# An antibody Fv against ribosomal protein L25

A loop proline, with a phenylalanine beside it, is the landmark of this site on 50S ribosomal protein L25 from Enterobacterales. The site also takes in strands bearing acidic and aromatic side chains, and a helix rich in lysine and arginine.

Target sequence: MNKIKIFKRKITGKKSNKLLRINDKIPAIIYGNKKKEIPIFINSKDLLNINNDLLNNKYKIIQLINEKNELIRVKISDIQYHPFKLTKIYHIDFLRL

Starting design: VH: QVQLQESGPGLVKPSETLSLTCTVSGFTEEYYHDHWVRQAPGKGLEWLGVITEFGEAGYNTPFTSRLTISVDTSKNQFSLKLSSVTAADTAVYYCARADYNALAHWGQGTLVTVSS VL: EIVLTQSPDFQSVTPKEKVTITCRASQSVGKFLHWYQQKPDQSPKLLIKHATTLQSGIPSRFSGSGSGTDFTLTINSLEAEDAATYYCQQFASGIYTFGQGTKLEIK

Folding the sequences together gives this model.
Amino acid sequence: MNKIKIFKRKITGKKSNKLLRINDKIPAIIYGNKKKEIPIFINSKDLLNINNDLLNNKYKIIQLINEKNELIRVKISDIQYHPFKLTKIYHIDFLRL
Amino acid sequence: QVQLQESGPGLVKPSETLSLTCTVSGFTEEYYHDHWVRQAPGKGLEWLGVITEFGEAGYNTPFTSRLTISVDTSKNQFSLKLSSVTAADTAVYYCARADYNALAHWGQGTLVTVSS
Amino acid sequence: EIVLTQSPDFQSVTPKEKVTITCRASQSVGKFLHWYQQKPDQSPKLLIKHATTLQSGIPSRFSGSGSGTDFTLTINSLEAEDAATYYCQQFASGIYTFGQGTKLEIK
Repeated sequence: MNKIKIFKRKITGKKSNKLLRINDKIPAIIYGNKKKEIPIFINSKDLLNINNDLLNNKYKIIQLINEKNELIRVKISDIQYHPFKLTKIYHIDFLRL
Repeated sequence: QVQLQESGPGLVKPSETLSLTCTVSGFTEEYYHDHWVRQAPGKGLEWLGVITEFGEAGYNTPFTSRLTISVDTSKNQFSLKLSSVTAADTAVYYCARADYNALAHWGQGTLVTVSS
Repeated sequence: EIVLTQSPDFQSVTPKEKVTITCRASQSVGKFLHWYQQKPDQSPKLLIKHATTLQSGIPSRFSGSGSGTDFTLTINSLEAEDAATYYCQQFASGIYTFGQGTKLEIK
């Protein structure tokens, strides 16, 4: 089971998202299970294994690990890719299990 | 709601440049990519190309030498220029905005006729 | 490079029937495939994204299935308003390719 380090975002929006992507970080959101949405980012290098599964469009149960070492079980509900550089992920939607 | 509107000349002479602009309103999403798609009369859909909000463009292979897509984010517009047109370029031209790489929002289309 | 072949090209159908349209890719596209509906003199309308996900606002009688090379769009109880041309579209290569279309008419 893949574990992915996540970081909670304090600032969101277009300018913040651009800065994240320039620094090889992927903006994402965690939602579902009757809990408030959590805007996060992930280091793109931590997605290398999952990137093969994402290209094959397989949705797996993933454990996200936050800065407090707490685990959140999720699945990927949607992915936004760069329109023609499909190895580049723009945004990930995570659905809580 | 997101609305897209194509504008530009409906008639273009052979060998000249076809130029279209798409104006987008009502959009609130941060992540978008804008596409041009055309449809010759009685034919299927043909993808022309895409541009990111940062000006990075990708083109369908047959059009790489004559197609330019550009974006003006200050006006919420993106544009198409297709050079050296022939009668084969007569089509309805659609602009579209992607949502998670799917073309979720479409303009109404504009017919461009290439004729002397 | 990637060719999408739809079947059938044309189908005359009776209301309330189940209709199945197929799309075959010349090489694997994973789930990077969408379905569009285009009624006469209208813009295309997104129905299904990523092979199986129903777009918001689309009636539940529409569904999609498949991955890799073989995909299916199903209309589970055809209505008269579903008379249209249907296109699959892939983007797995970074080039967006449409199938040739499937036209549905009401008998």

All structures and outcomes here come from a structural model, so they are plausible predictions that no experiment has checked. Binder residues carry HC (heavy chain) or LC (light chain), and unprefixed residues are the target's. Numbering is sequential along each chain and follows no antibody scheme.

At the start, HC H33, HC V50, HC T52 and LC Y96 surround the proline, P83. HC Y100 lies against the strands, and HC Y31 and HC F54 meet the helix. This design is the first running best.

## 1. HC V50F + LC G94I

The modelled interface deteriorates sharply. HC V50 normally rests against P83 and F84, while LC G94 grazes the same loop. The variant cannot be placed reliably on the target, perhaps because the larger side chains crowd that loop.

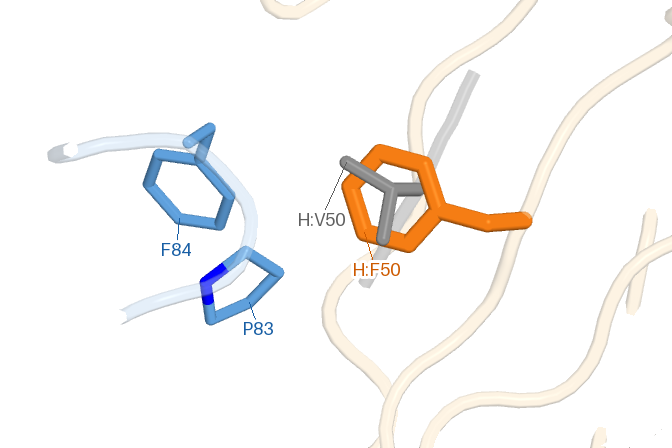
HC V50F beside P83 and F84, with the old side chain gray, the new one orange and target residues blue. These views use one predicted model apiece and draw its polar contacts as dashes; the text follows the consensus of the predictions, so the two can differ.

## 2. HC H33A + HC Y100F

The result is a predicted loss. HC A33 keeps P83 but no longer reaches Y90. Lacking the hydroxyl, HC F100 gives up the hydrogen bonds to H91 and D93, and its broad packing on the strands shrinks to Q80. Either edit could be responsible.

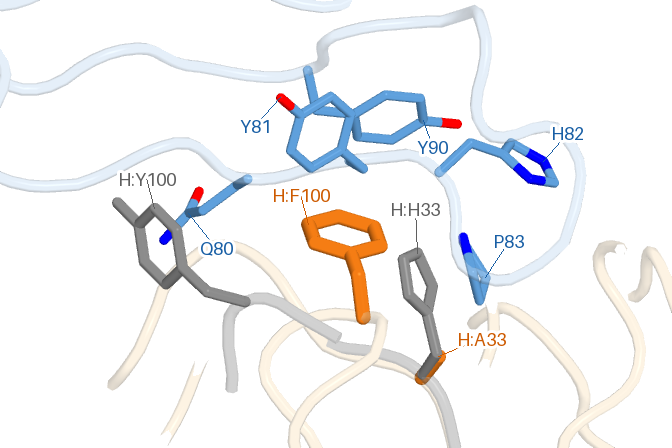
HC Y100F and HC H33A near Q80, P83 and Y90, with the old binder laid onto the new pose.

## 3. HC A57Y + LC A92M

The modelled interface deteriorates. HC Y57 only brushes F84, as the alanine does, and LC M92 adds a glancing touch on L55 to the existing one on L86. The extra bulk finds no real packing, but the contacts do not explain the loss.

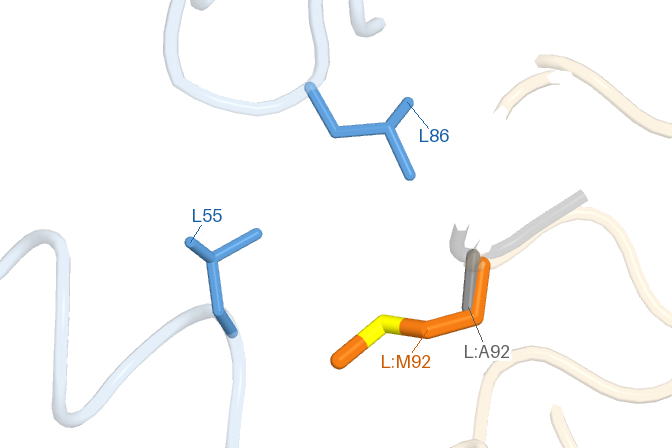
LC A92M with L55 and L86.

## 4. HC E56H + LC A92L

A large predicted loss follows, and the model finds no convincing complex. HC E56 hydrogen-bonds to H82 and forms a salt bridge with K85, whereas LC A92 is marginal to L86. Histidine cannot supply the negative charge, a plausible cause, although the leucine may contribute.

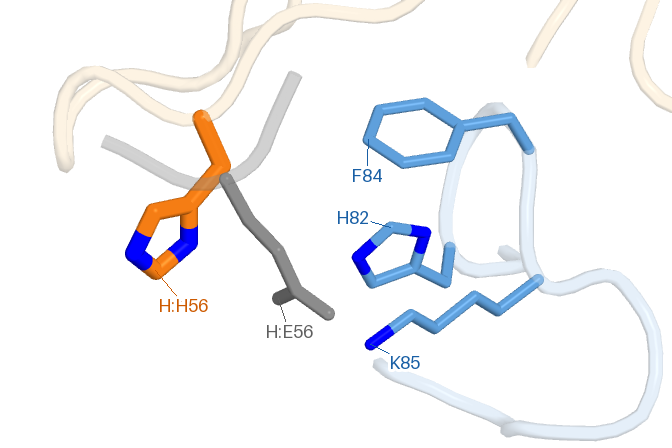
HC E56H with H82, F84 and K85.

## 5. HC Y100Q + LC K31N

The modelled interface deteriorates badly, leaving the binder's position uncertain. Glutamine removes the ring that HC Y100 lays across D78, I79, Q80 and D93. LC K31 only skims N56, so the heavy-chain edit seems the likelier cause.

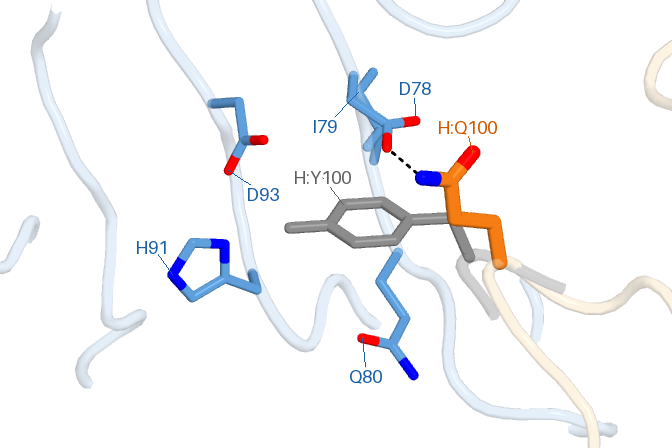
HC Y100Q with D78, I79, Q80, H91 and D93.

## 6. HC V50F + HC A57W

This pair brings a large predicted loss, with no dependable placement. Both edits put big rings where small side chains border F84. Both variants containing HC F50 fare alike, which suggests limited room against P83 and F84, though neither isolates that edit.

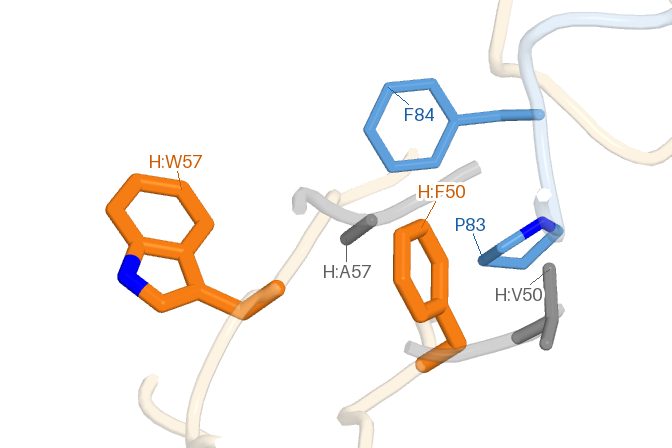
HC V50F and HC A57W beside P83 and F84.

## 7. HC Y31R + HC F54D

The modelled interface improves, and this variant becomes the running best. HC D54 keeps the phenylalanine's contact with K18 and adds a salt bridge to R21, as might be expected of an acid facing a basic helix. HC R31 leaves the tyrosine's contacts with N17 and R21, stays against H91 and hydrogen-bonds to Q80. Nearby, HC E53 gains K14, while HC Y100 loses its bond to H91. The edits' contributions cannot be separated.

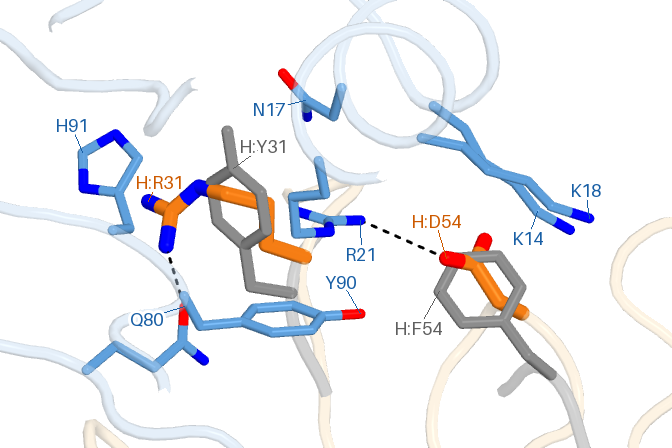
HC Y31R and HC F54D with N17, K18, R21, Q80 and H91.

## 8. HC R31D + HC N101I

The predicted loss is large, and no trustworthy pose emerges. Aspartate reverses the charge of HC R31 beside Q80 and H91, where the acidic D93 may repel it. Isoleucine cannot replace the side-chain hydrogen bond from HC N101 to the Y81 backbone.

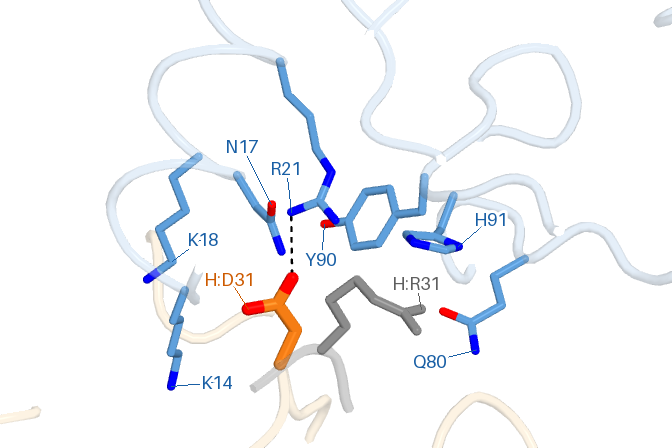
HC R31D with R21, Q80, Y90 and H91.

## 9. HC E30D + HC R31Y

The modelled interface holds about level, so the running best stands. HC D30 trades the glutamate's bonds to the G13 and K14 backbone for a hydrogen bond to N17 and a salt bridge with R21. HC Y31 lies against Q80 and Y90 without the arginine's hydrogen bond. The light chain gains bonds to D78 and K58, while HC E53 loses K14; these changes appear to cancel.

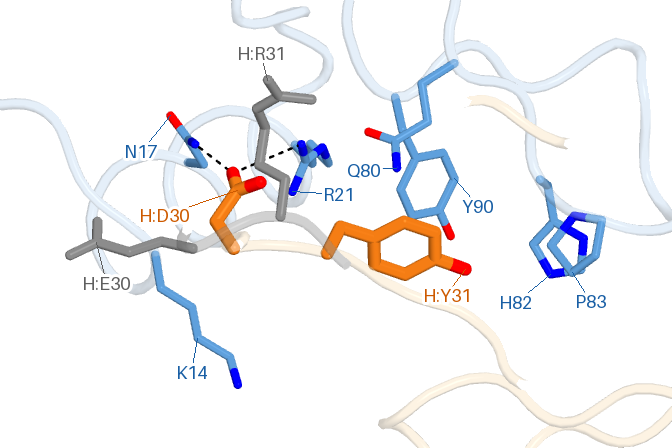
HC R31Y and HC E30D with K14, N17, R21, Q80 and Y90.

## 10. HC E53D + HC Y100H

A predicted gain makes this the running best. The shorter HC D53 moves its salt bridge from R21 to K14 and keeps its hydrogen bond to Y90. HC H100 covers less of the strands than tyrosine and leaves D93, but bonds to D78 and the I79 backbone. HC R31 now pairs with D93 and bonds to H91, possibly because the smaller ring makes room. HC N101 loses its bond to Y81.

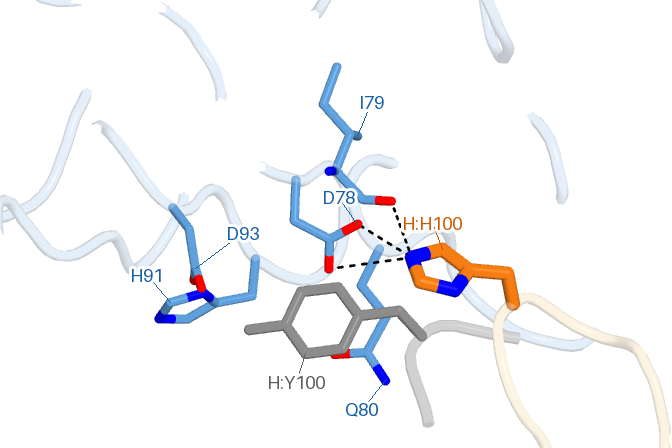
HC Y100H with D78, I79, Q80, H91 and D93.

## 11. HC R31Y + LC Y96F

The modelled interface deteriorates steeply. HC Y31 still meets H91 but forfeits the hydrogen bond there and the salt bridge with D93. LC F96 stays against P83 without a hydroxyl to bond to its backbone. HC R31Y is tolerated in variant 9, so the cost may lie in the missing hydroxyl, the arginine's newly acquired role, or both.

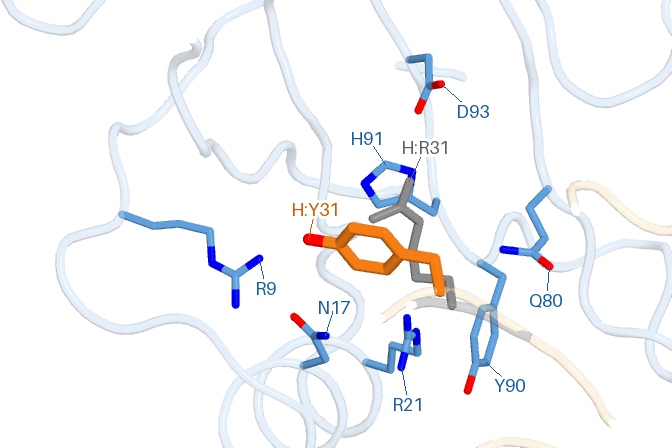
HC R31Y with N17, Q80, H91 and D93.

## 12. HC T52S + LC G94A

These edits give a predicted loss. Without threonine's methyl group, HC S52 keeps Y90 but loses P83. LC A94 presses on F84, which glycine only grazes, while LC F32 and LC F91 come away from L86 and HC D54 loses its bond to Y90. The fit around the loop seems sensitive even to methyl groups.

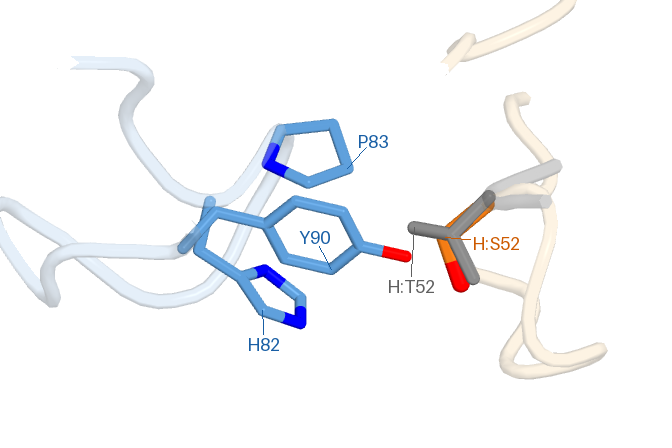
HC T52S with H82, P83 and Y90.

## 13. HC H33W + HC D54W

Here the modelled interface deteriorates. HC W33 retains the histidine's packing and adds a hydrogen bond to the Y81 backbone. HC W54 merely leans on Y90, giving up K18, the R21 salt bridge and the Y90 hydrogen bond. Losing the acid probably outweighs the added bond.

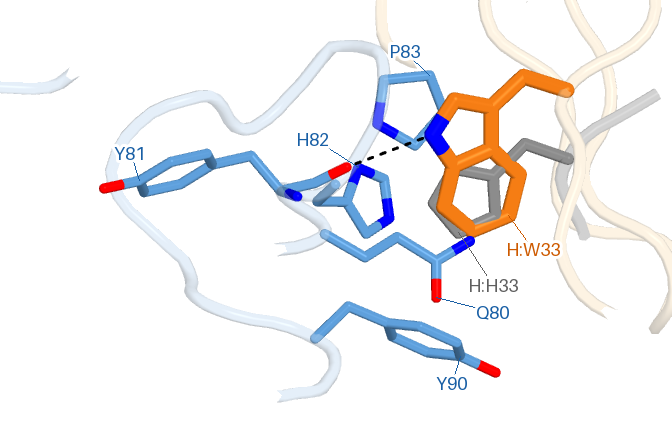
HC H33W with Q80, Y81, P83 and Y90.

## 14. HC H33M + HC E56V

The outcome is a large predicted loss, with no well-defined complex. Flexible methionine replaces a ring that meets Q80, P83 and Y90, and valine cannot make the polar links of HC E56 to H82 and K85. Together with variant 4, this suggests that the glutamate matters.

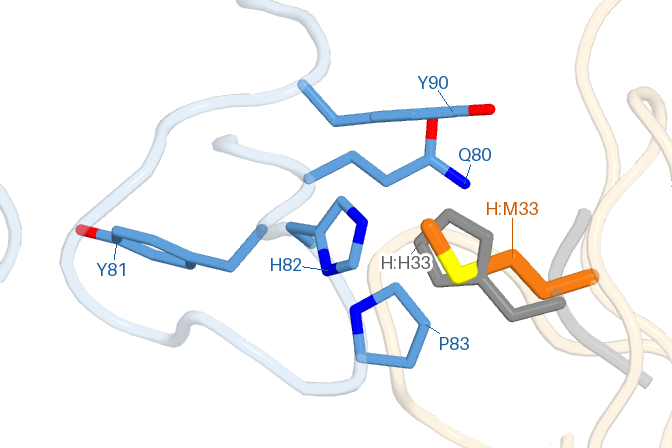
HC H33M with Q80, P83 and Y90.

## 15. HC E30N + HC N101S

The prediction is essentially unchanged, and neither edit is kept. HC N30 bonds to K14 through its backbone, just as the glutamate does, so the side chain probably matters little. HC N101 is by now only loosely near Y81 and the loop, and the serine makes no lasting contact.

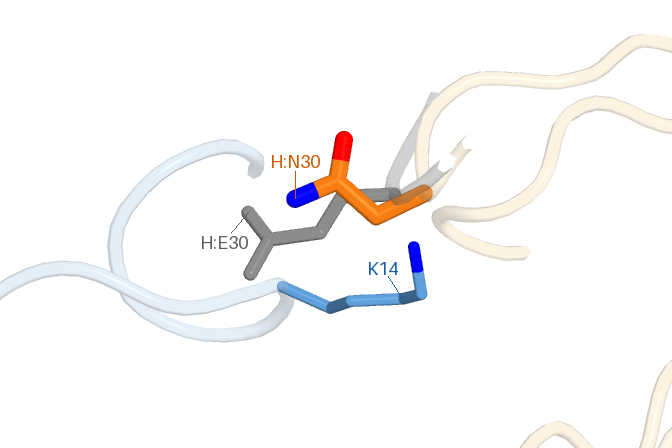
HC E30N beside K14.

## 16. HC D54Y + LC F91W

The modelled interface deteriorates markedly. HC Y54 lies against K18, R21 and Y90 but lacks the aspartate's salt bridge and hydrogen bond. LC W91 shifts from L86 to Y81, and LC F32 also loses L86. Aromatic packing appears a poor substitute for charge at the helix, though the light-chain changes may share the blame.

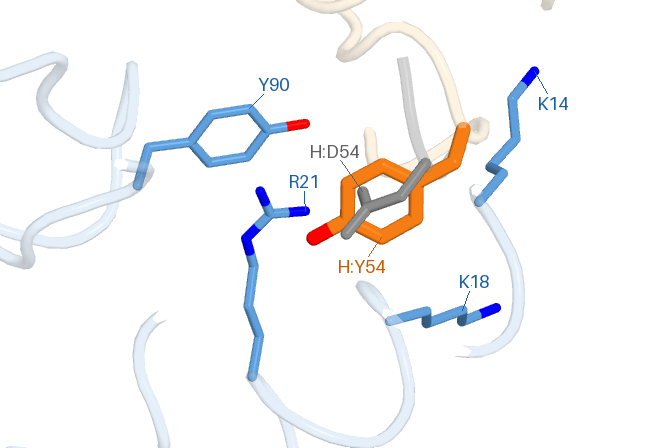
HC D54Y with K14, K18, R21 and Y90.

## 17. HC H33F + HC D99K

This variant yields a predicted gain and becomes the running best. Where HC D99 has no stable contact, HC K99 forms a salt bridge with D78 and bonds through its backbone to Q80. HC F33 keeps P83 and Y90 but leaves Q80, which HC H100 and HC R31 now engage. LC F91 loses L86. Matching the charge of D78 is an appealing explanation, but the phenylalanine may also help.

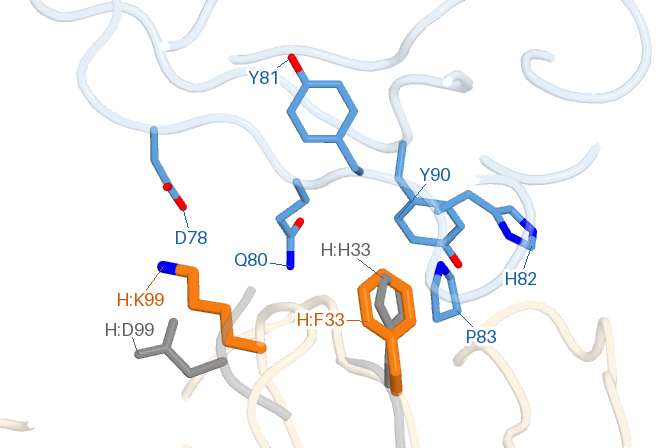
HC H33F and HC D99K with D78, Q80, P83 and Y90.

## 18. HC R31F + LC Y96E

A large predicted loss results, and the running best stays. HC F31 lies among N17, P27, Y90 and H91, but the arginine's hydrogen bonds and D93 salt bridge vanish. LC E96 loses both the packing and the backbone bond at P83. As in variant 11, both positions change together, so their costs remain entangled.

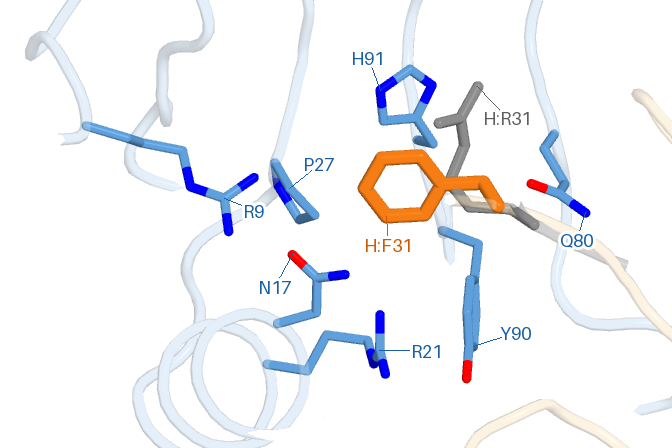
HC R31F with N17, P27, Y90 and H91.

## The final design

The overall best is variant 17, a large predicted gain over the start, with a confidently modelled interface. It carries HC Y31R + HC H33F + HC E53D + HC F54D + HC D99K + HC Y100H and an unchanged light chain.

Final sequence: VH: QVQLQESGPGLVKPSETLSLTCTVSGFTEERYFDHWVRQAPGKGLEWLGVITDDGEAGYNTPFTSRLTISVDTSKNQFSLKLSSVTAADTAVYYCARAKHNALAHWGQGTLVTVSS VL: EIVLTQSPDFQSVTPKEKVTITCRASQSVGKFLHWYQQKPDQSPKLLIKHATTLQSGIPSRFSGSGSGTDFTLTINSLEAEDAATYYCQQFASGIYTFGQGTKLEIK

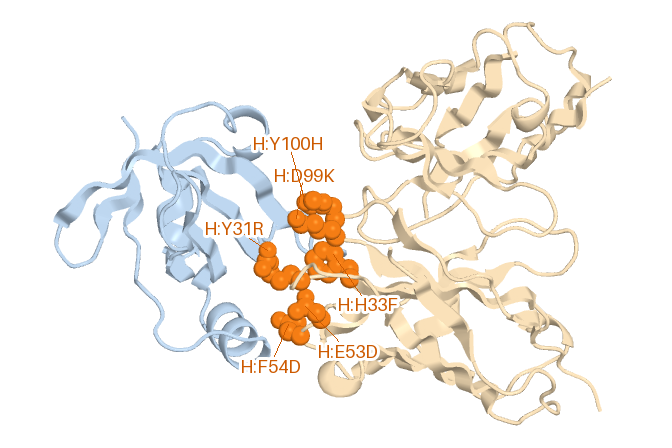
The whole final complex, with the target pale blue, the binder pale orange and side chains that differ from the start as orange spheres.

## What this target wants

The predictions favor matched charges around a closely fitted loop. Because every edit comes with a partner, preferences at single positions are inferences.

Toward the basic helix, they favor short acids: HC D53 for K14 and HC D54 for R21, both also bonding to Y90. HC E56 supplies the acid for K85 and a bond to H82. Toward the acidic strands, they favor long basic side chains, HC R31 for D93 and HC K99 for D78, along with a hydrogen-bonding ring such as HC H100.

Around P83 and F84, the model prefers compact HC V50 and HC T52, the minimal LC G94, a ring such as HC F33, and LC Y96 with its hydroxyl on the P83 backbone. HC E30 and HC N101 appear to tolerate small polar replacements.

The predictions argue against adding bulk beside the loop, putting aromatics in place of HC D54, removing the charge of HC E56, or giving up the polar contacts of HC R31 and LC Y96 together.